Q: The target is a pyridoxamine 5'-phosphate oxidase family protein from Micrococcales, and the binder is a small protein of 66 residues.
Target sequence: MSGVPGTELADAMDGYAFAYLMTVTDAGEAHAVAVQPRLSAGVLQIDAVGSRSRGNIGAHPQVSLVWPPADFDGYSLIVNGTAQPDDQPGIIVTPTRAVLHRPHEHEGESATGCGSDCVPLSLE
Starting binder: MSESEKRAKRILESLAKQVSEQHGGNLAFYRAVFRAAIMFFLPDDPEARRAARKLMKEYLDELAAN

Predicted structure:
Amino acid sequence: MSGVPGTELADAMDGYAFAYLMTVTDAGEAHAVAVQPRLSAGVLQIDAVGSRSRGNIGAHPQVSLVWPPADFDGYSLIVNGTAQPDDQPGIIVTPTRAVLHRPHEHEGESATGCGSDCVPLSLE
Amino acid sequence: MSESEKRAKRILESLAKQVSEQHGGNLAFYRAVFRAAIMFFLPDDPEARRAARKLMKEYLDELAAN
């Protein structure tokens, strides 16, 4: 896992306004909340989350962040990672994988689930 | 409905409600969340991923028609 800031991830994030933080409940259900992550020294900082998200992260630290595109046909930025509490009410997320993803209207219906429009980003 | 399909449906429906409650119905937001959820929650279940993609398409088509 890289502790060095990722230039590719930083550049990609500039194109987006906000992200959804997705966490897992003890029942295995999905939970999503809108957040404003900031990348610093290779980790994503989120200044505040509610008690539900903090509880979920405490039990299930694997999380996903998705920045939706402004235009329907644009790329989403998706970062999977490991979350931990920071100074209350903040959290940090250490990225483990980052991709830009856009479904093919023509070819994006492949069985792979990612299609040919999945662009991995270096976290180094 | 298979267990994989039930799991996919439960995940997508829950996320649709939460996106709607936070920002309303921008189709790009729903699709981005659904695609990320398929990758994050269903990585080892190809049948569930296929079911989720079908449900995603159906849901987005329904929203666009309204």
All structures here are computer models, and the effect of each replacement is inferred from how convincingly a structure predictor docks the two chains, not from a measurement. The first round is F29Y, on the binder's helix 2. What does it do?

A: It makes the binder more likely to bind, by the model, so F29Y goes into the current lead. Phe29 lies against the target's Phe18 and Pro68, and Tyr29 lies against the same two residues. The replacement keeps the aromatic ring and adds a hydroxyl, but no new contact appears, so the contacts don't explain the gain.

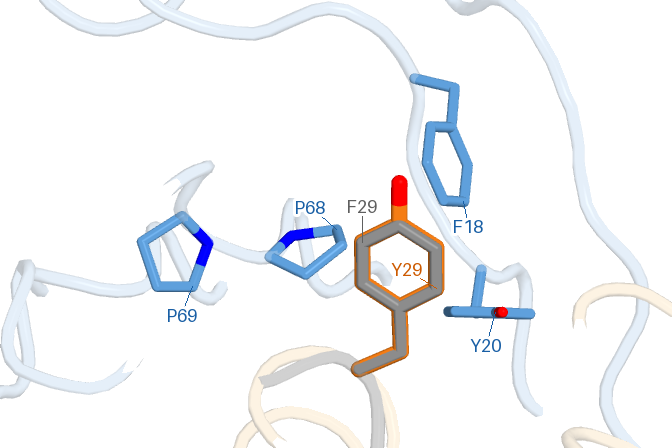
Binder F29Y, with the old side chain in gray, the new one in orange and the target's Phe18, Tyr20, Pro68 and Pro69 in blue. Here and below, any dashes link polar atoms that lie close in one sampled model; the description keeps to bonds found in a majority of the models.

Q: Next is H23F, near the end of helix 1. His23 touches the target's Phe18 and Tyr20 and also hydrogen-bonds to Tyr20. Can a purely hydrophobic ring take its place?

A: The model expects a weaker binder, so His23 stays. Phe23 still rests on Tyr20 and reaches the target's Ala34, but it loses the contact with Phe18 and the hydrogen bond. The likely reason is that phenylalanine, though aromatic, has no polar group to offer Tyr20.

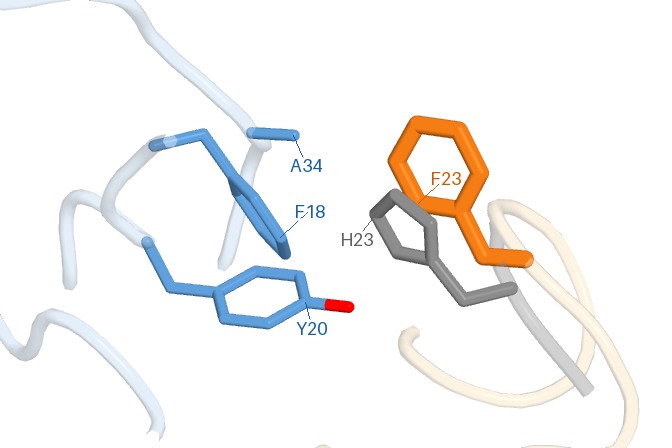
Binder H23F beside the target's Phe18, Tyr20 and Ala34.

Q: Then F40L, on helix 2. Phe40 sits among the target's Val24, Gln62, Val63 and Ser64. Is leucine enough there?

A: No: this version is much less likely to bind, by the model, and Phe40 is kept. Leu40 holds on to Val63 and picks up Met22, but gives up Val24, Gln62 and Ser64. Val33 of the binder also gains a contact with Met22, which doesn't make up for the change. Leucine is greasy but smaller and not aromatic, so it probably covers this patch less well.

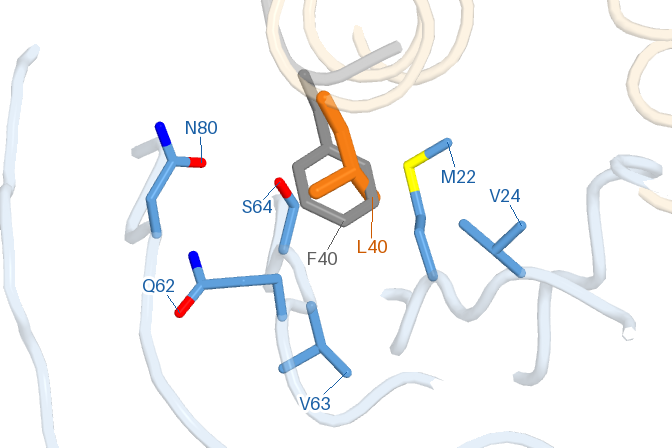
Binder F40L with the target's Met22, Val24, Gln62, Val63, Ser64 and Asn80.

Q: A32V adds a little bulk on helix 2, where Ala32 lies against the target's Pro68. How does that fare?

A: Predicted binding falls sharply, and the current lead is unchanged. With Val32 the model no longer settles on a trustworthy docking, so there are no new contacts to interpret. One plausible reading is that the larger side chain crowds a place where alanine fits closely.

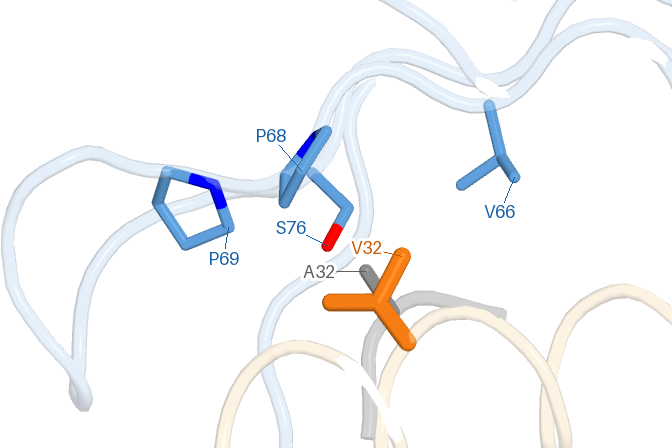
Binder A32V and the target's Val66, Pro68, Pro69 and Ser76.

Q: A28Y makes a much bigger jump in size, also on helix 2. Ala28 touches only the target's Phe72. What happens with tyrosine?

A: The replacement is expected to give a far weaker binder, and Ala28 remains. On paper the contacts improve: Tyr28 reaches Ala70, Asp71 and Phe72, and its side chain hydrogen-bonds to the backbone of Phe72. More contact is evidently not the same as a better fit. The bulk of tyrosine may cost more than those contacts return, though the contact list itself doesn't show where.

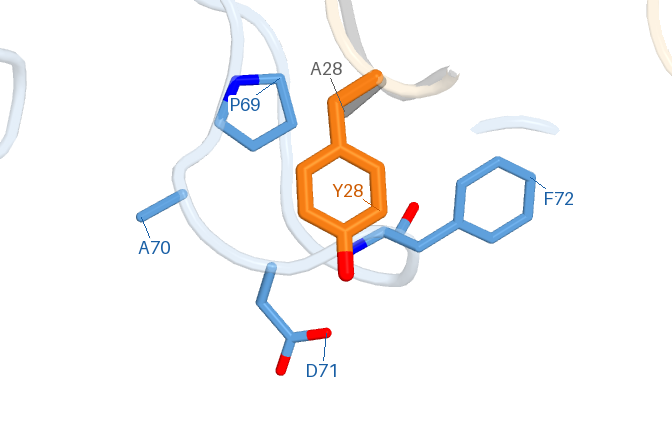
Binder A28Y near the target's Pro69, Ala70, Asp71 and Phe72.

Q: Back on helix 1, V19S swaps a hydrophobic residue for a small polar one. Val19 rests on the target's Tyr20. Does serine serve?

A: Serine makes the design much less likely to bind, by the model, so Val19 stays. The predicted docking loses its reliability, leaving no contacts worth reading at Ser19. Serine is smaller and polar, so it probably gives Tyr20 too little hydrophobic surface to rest against.

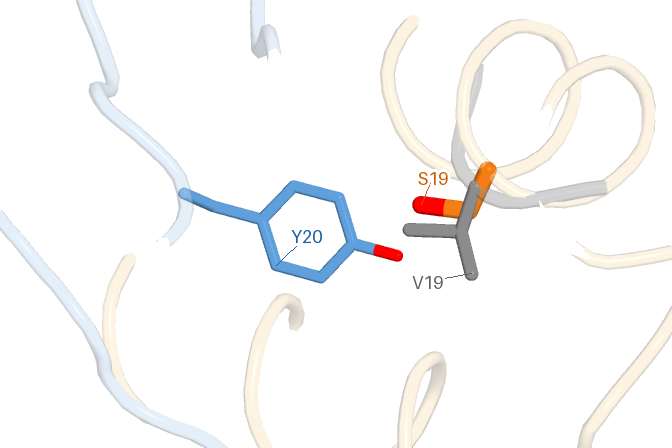
Binder V19S facing the target's Tyr20.

Q: R35H replaces a long charged side chain on helix 2 with a shorter ring. Arg35 lies against the target's His101 and Pro103. What is the result?

A: A stronger binder is expected, and R35H joins F29Y in the current lead. His35 keeps both contacts, and the binder's Met39 now touches His101 as well. An inference that fits is that the compact aromatic ring suits a histidine and a proline better than a long, positively charged chain.

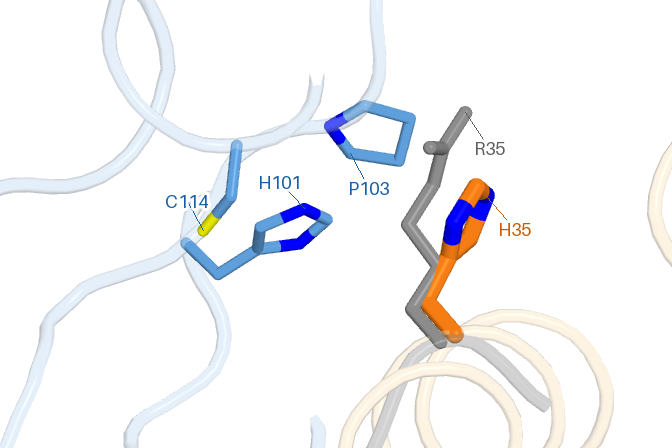
Binder R35H with the target's His101, Pro103 and Cys114.

Q: R10S, on helix 1, removes a positive charge. Arg10 has no lasting contact with the target. Does the loss matter?

A: Hardly: the model gives about the same likelihood of binding, so the replacement isn't adopted. Ser10 has no lasting contact either. The simplest reading is that this position lies outside the working interface and tolerates a change in both size and charge.

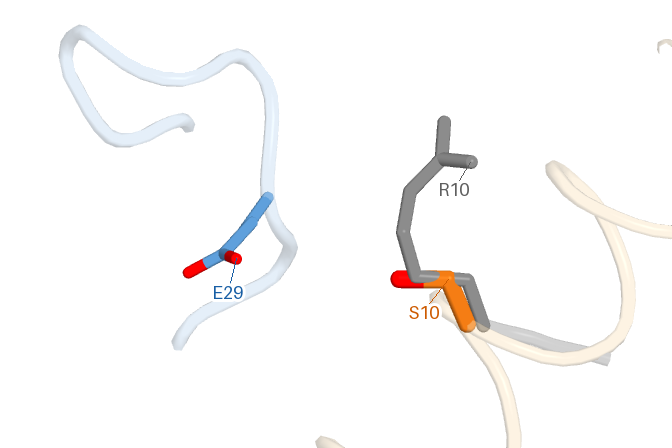
Binder R10S, with Glu29 the nearest target residue drawn.

Q: Position 28 comes up again with A28E. Is a charged side chain any different from tyrosine there?

A: Glutamate also lowers the predicted chance of binding, though less drastically than tyrosine, and Ala28 stays. Glu28 touches the target's Pro69 and Phe72. Elsewhere the binder's Arg31 loses a salt bridge with the target's Asp73, and Met39 loses its contact with Cys114. A new negative charge near Arg31 could be competing for that arginine, which would weaken its hold on Asp73.

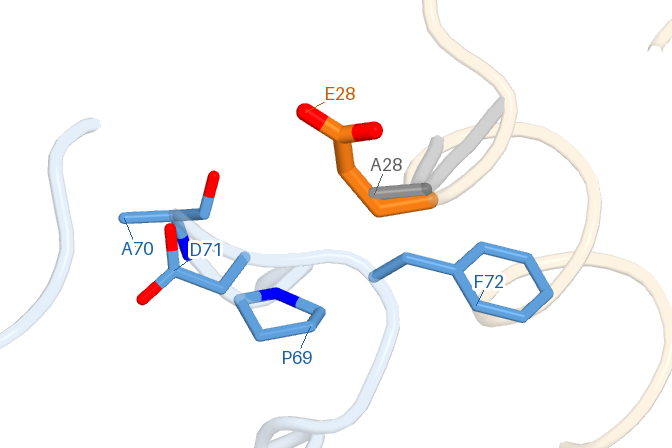
Binder A28E near the target's Pro69, Ala70, Asp71 and Phe72.

Q: A37L puts a larger hydrophobic residue on helix 2, where Ala37 only grazes the target's Met22. Does filling in more help?

A: It hurts badly in the prediction, and Ala37 is retained. Leu37 still only grazes Met22. The binder's Val33 and Ala36 both gain contact with Met22, while Ser14, over on helix 1, loses its side-chain hydrogen bond to the backbone of Ala30. Those shifts suggest that the extra bulk nudges the binder out of its preferred seat.

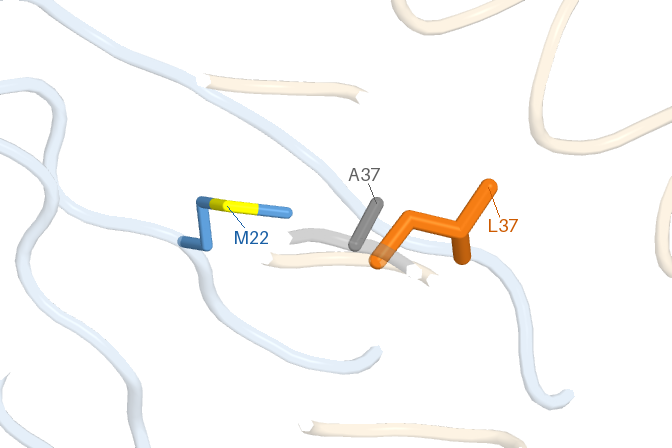
Binder A37L by the target's Met22.

Q: F40Q tests a polar side chain where leucine was tried before. Does Gln40 find partners near the target's Gln62 and Ser64?

A: Not well enough: the design is again much less likely to bind, by the model, and Phe40 holds its place. Gln40 touches Val63 and Ser64 but loses Val24 and Gln62, and no hydrogen bond appears. Val33 gains Met22, just as it does with leucine. Since neither the greasy nor the polar substitute works, the aromatic ring itself is probably what this patch favors.

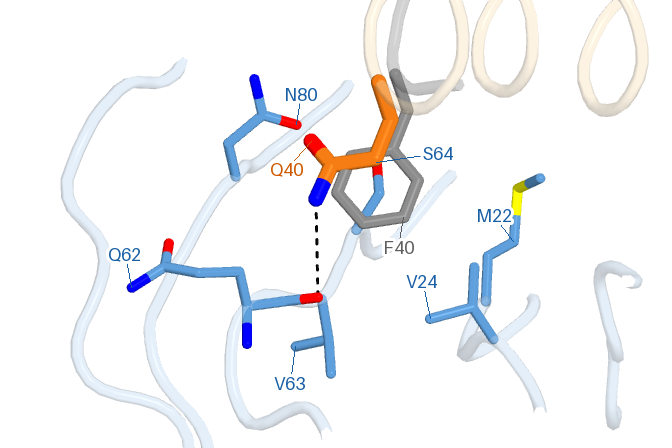
Binder F40Q among the target's Met22, Val24, Gln62, Val63, Ser64 and Asn80.

Q: V33A trims a side chain in the middle of helix 2. Val33 rests on the target's Tyr20. Can the interface spare that bulk?

A: It can't, by the model, which expects a far weaker binder; Val33 stays. Ala33 only skims Tyr20, Met22 and Val66. Nearby, Gln18 trades its hydrogen bond to the backbone of Ala32 for a looser contact with that residue, while Arg10 gains Glu29 and Ala37 gains Met22. The likely cause is lost hydrophobic contact at the center, which those gains don't repair.

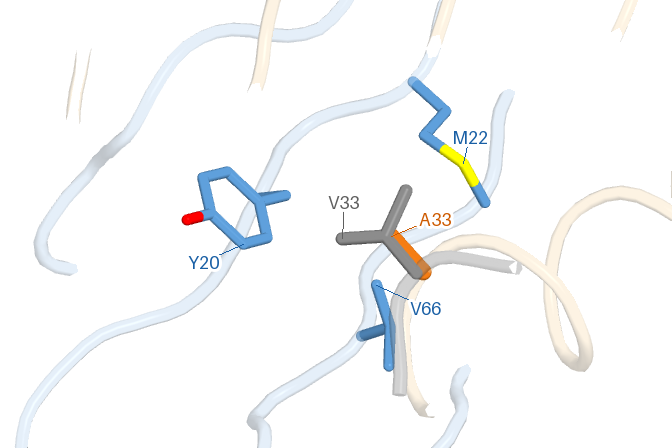
Binder V33A with the target's Tyr20, Met22 and Val66.

Q: L15I, on helix 1, keeps the size and greasiness and changes only the branching. Leu15 touches the target's Met22 and Ala30. Is that too subtle to notice?

A: It is noticeable: predicted binding gets worse, and Leu15 is kept. Ile15 holds Ala30 but lets go of Met22. Phe40 picks up Met22 and Arg31 gains a hydrogen bond to the backbone of Pro103, yet the design still falls short. Shape is the likely issue, because the two side chains are otherwise so alike.

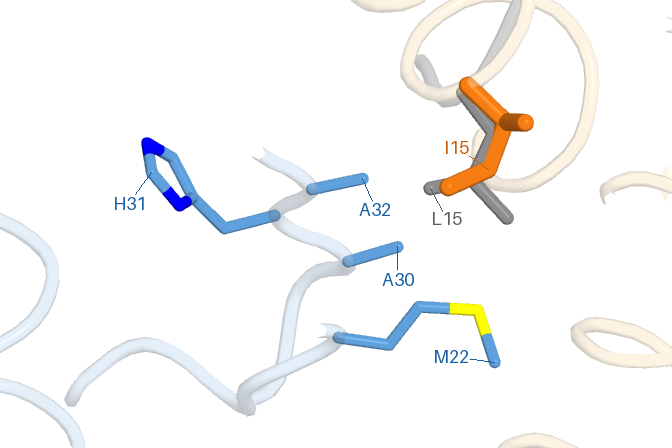
Binder L15I with the target's Met22, Ala30, His31 and Ala32.

Q: H23I returns to position 23, this time without an aromatic ring. How does isoleucine compare with the histidine?

A: Much worse: the model makes this a far less likely binder, and His23 stays. Ile23 touches the target's Phe18 and Ala34 but loses Tyr20 altogether, along with the hydrogen bond. Ala37 gains Met22, which doesn't offset it. Phenylalanine, which keeps a ring against Tyr20, is the less damaging of the two, so both aromaticity and polarity seem to count here.

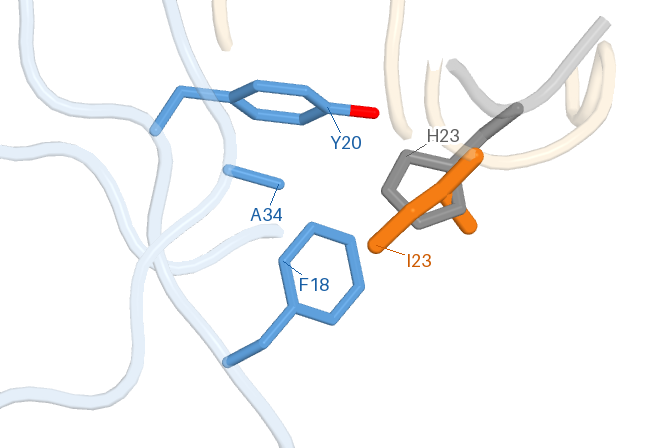
Binder H23I beside the target's Phe18, Tyr20 and Ala34.

Q: At position 19 serine has been tried. V19Y goes the other way, to a large aromatic side chain. Does it find Tyr20?

A: Tyr19 ends up with no lasting contact at all, in a design expected to bind far more weakly, so Val19 remains. The trouble spreads along helix 1: Leu15 loses Met22, and Gln22 loses both its hydrogen bond to the backbone of Ala32 and its contact with Val33. Ser14 gains only Glu29. Tyrosine is probably too large for the space valine occupies.

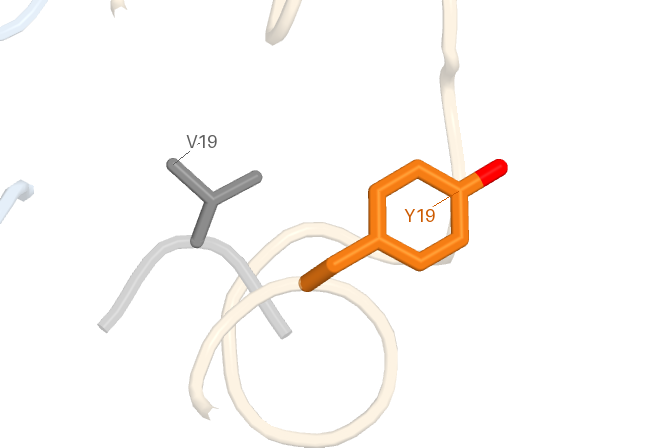
Binder V19Y, with the old binder laid onto the new pose and no target residue close enough to be drawn.

Q: And V19I, a gentler change at the same place?

A: Binding is predicted to be about as likely as before, and the current lead keeps valine. Ile19 rests on Tyr20 just as Val19 does, and Ala37 gains a contact with Met22. Isoleucine is close to valine in size and equally hydrophobic, which probably explains why it is tolerated where serine and tyrosine are not.

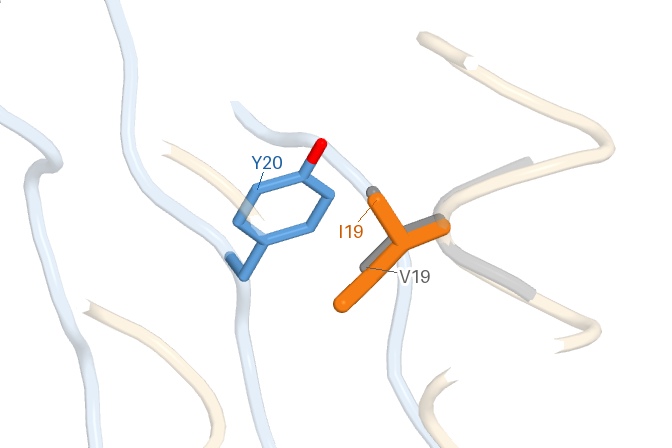
Binder V19I against the target's Tyr20.

Q: L27M is at the start of helix 2, where Leu27 touches the target's Phe72. Does a more flexible side chain change anything?

A: Very little; the model rates the two about equally likely to bind, and Leu27 stays. Met27 keeps its contact with Phe72, though Arg31 loses a hydrogen bond to that residue's backbone. Both side chains are hydrophobic and similar in size, so an even result is reasonable.

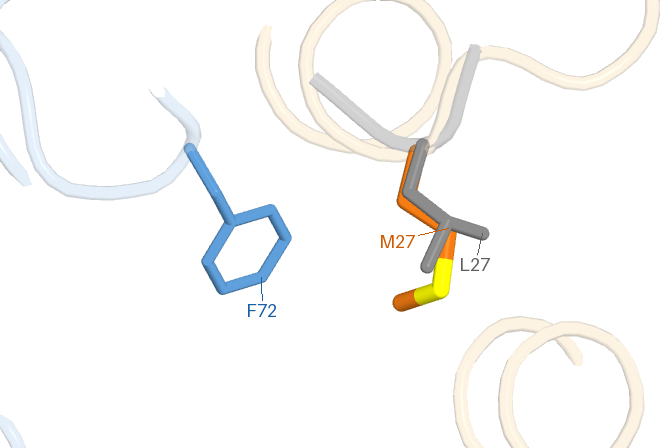
Binder L27M by the target's Phe72.

Q: Y30H is on helix 2, but Tyr30 has no lasting contact with the target. Can a replacement there matter?

A: By the model it does: the design becomes more likely to bind, and Y30H is carried forward with F29Y and R35H. His30 makes no lasting contact either, so the interface offers no explanation. An indirect effect within the binder is possible, but nothing here shows one.

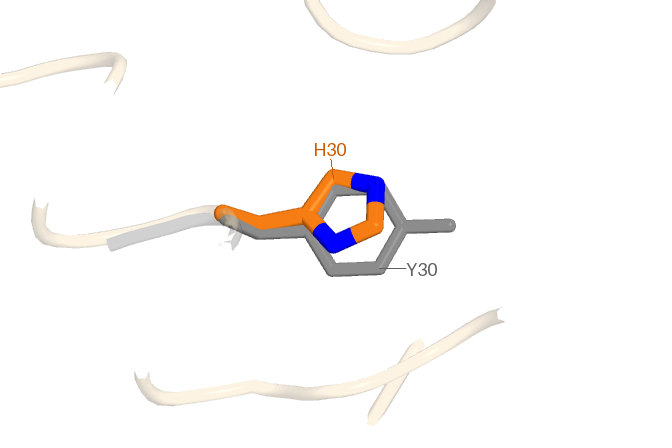
Binder Y30H, with no target residue close enough to be drawn.

Q: Y29F undoes the very first replacement, now in the newer background. Does the tyrosine still earn its place?

A: The evidence is neutral: predicted binding is about the same, so the current lead keeps Tyr29. Both Tyr29 and Phe29 lie against the target's Phe18, Tyr20 and Pro68. The hydroxyl that came with a gain earlier makes no clear difference here, so its value may depend on the rest of the sequence.

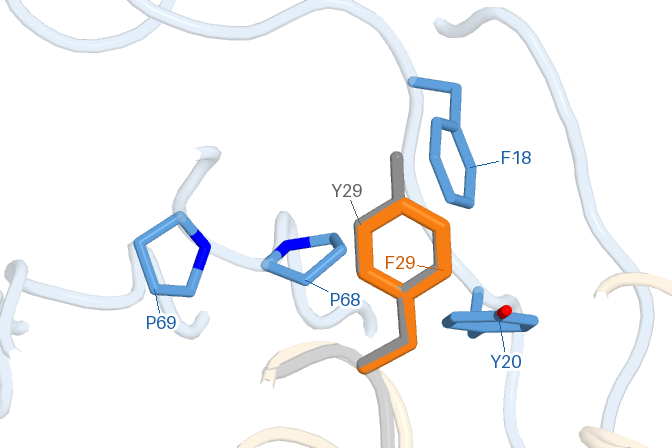
Binder Y29F with the target's Phe18, Tyr20, Pro68 and Pro69.

Q: Which design is the overall best, then?

A: It is the starting binder with F29Y/R35H/Y30H, and the model rates it far more likely to bind than the start.
Final binder: MSESEKRAKRILESLAKQVSEQHGGNLAYHRAVFHAAIMFFLPDDPEARRAARKLMKEYLDELAAN

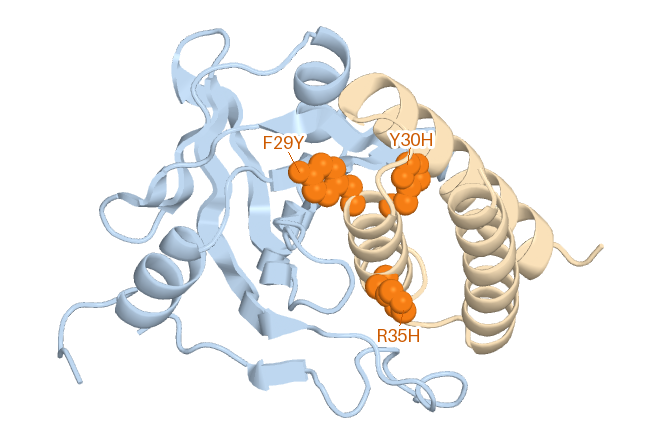
The whole final complex, with the target in pale blue, the binder in pale orange, and the side chains that differ from the start as orange spheres.

Q: What do the predictions say this target wants from a binder?

A: They favor two helices pressed against its strands, with hydrophobic side chains of well-judged size. On helix 1, position 19 wants a medium, branched hydrophobic residue against Tyr20: valine or isoleucine, not serine or tyrosine. Position 15 prefers leucine to isoleucine. Position 23 favors histidine, which combines a ring with a hydrogen bond to Tyr20. Around them, Ser14, Gln18 and Gln22 hydrogen-bond through their side chains to the backbone of the target's strand at Ala30, Ala32 and Ala34. None of the three is tested directly, but they look worth keeping.

On helix 2, Phe40 is the clearest anchor, since both leucine and glutamine fail there, and Val33 needs more bulk than alanine gives. Positions 28, 32 and 37 call for alanine over every larger residue tried, even when the larger one gains contacts. Histidine is favored over arginine at position 35, facing His101 and Pro103. Position 27 accepts leucine or methionine. An aromatic residue suits position 29, but the case for tyrosine over phenylalanine is unsettled, and the benefit of histidine at position 30 remains unexplained.

What to avoid is bulk where the helix sits close, polar residues in the hydrophobic center, and the assumption that a longer list of contacts means a stronger binder.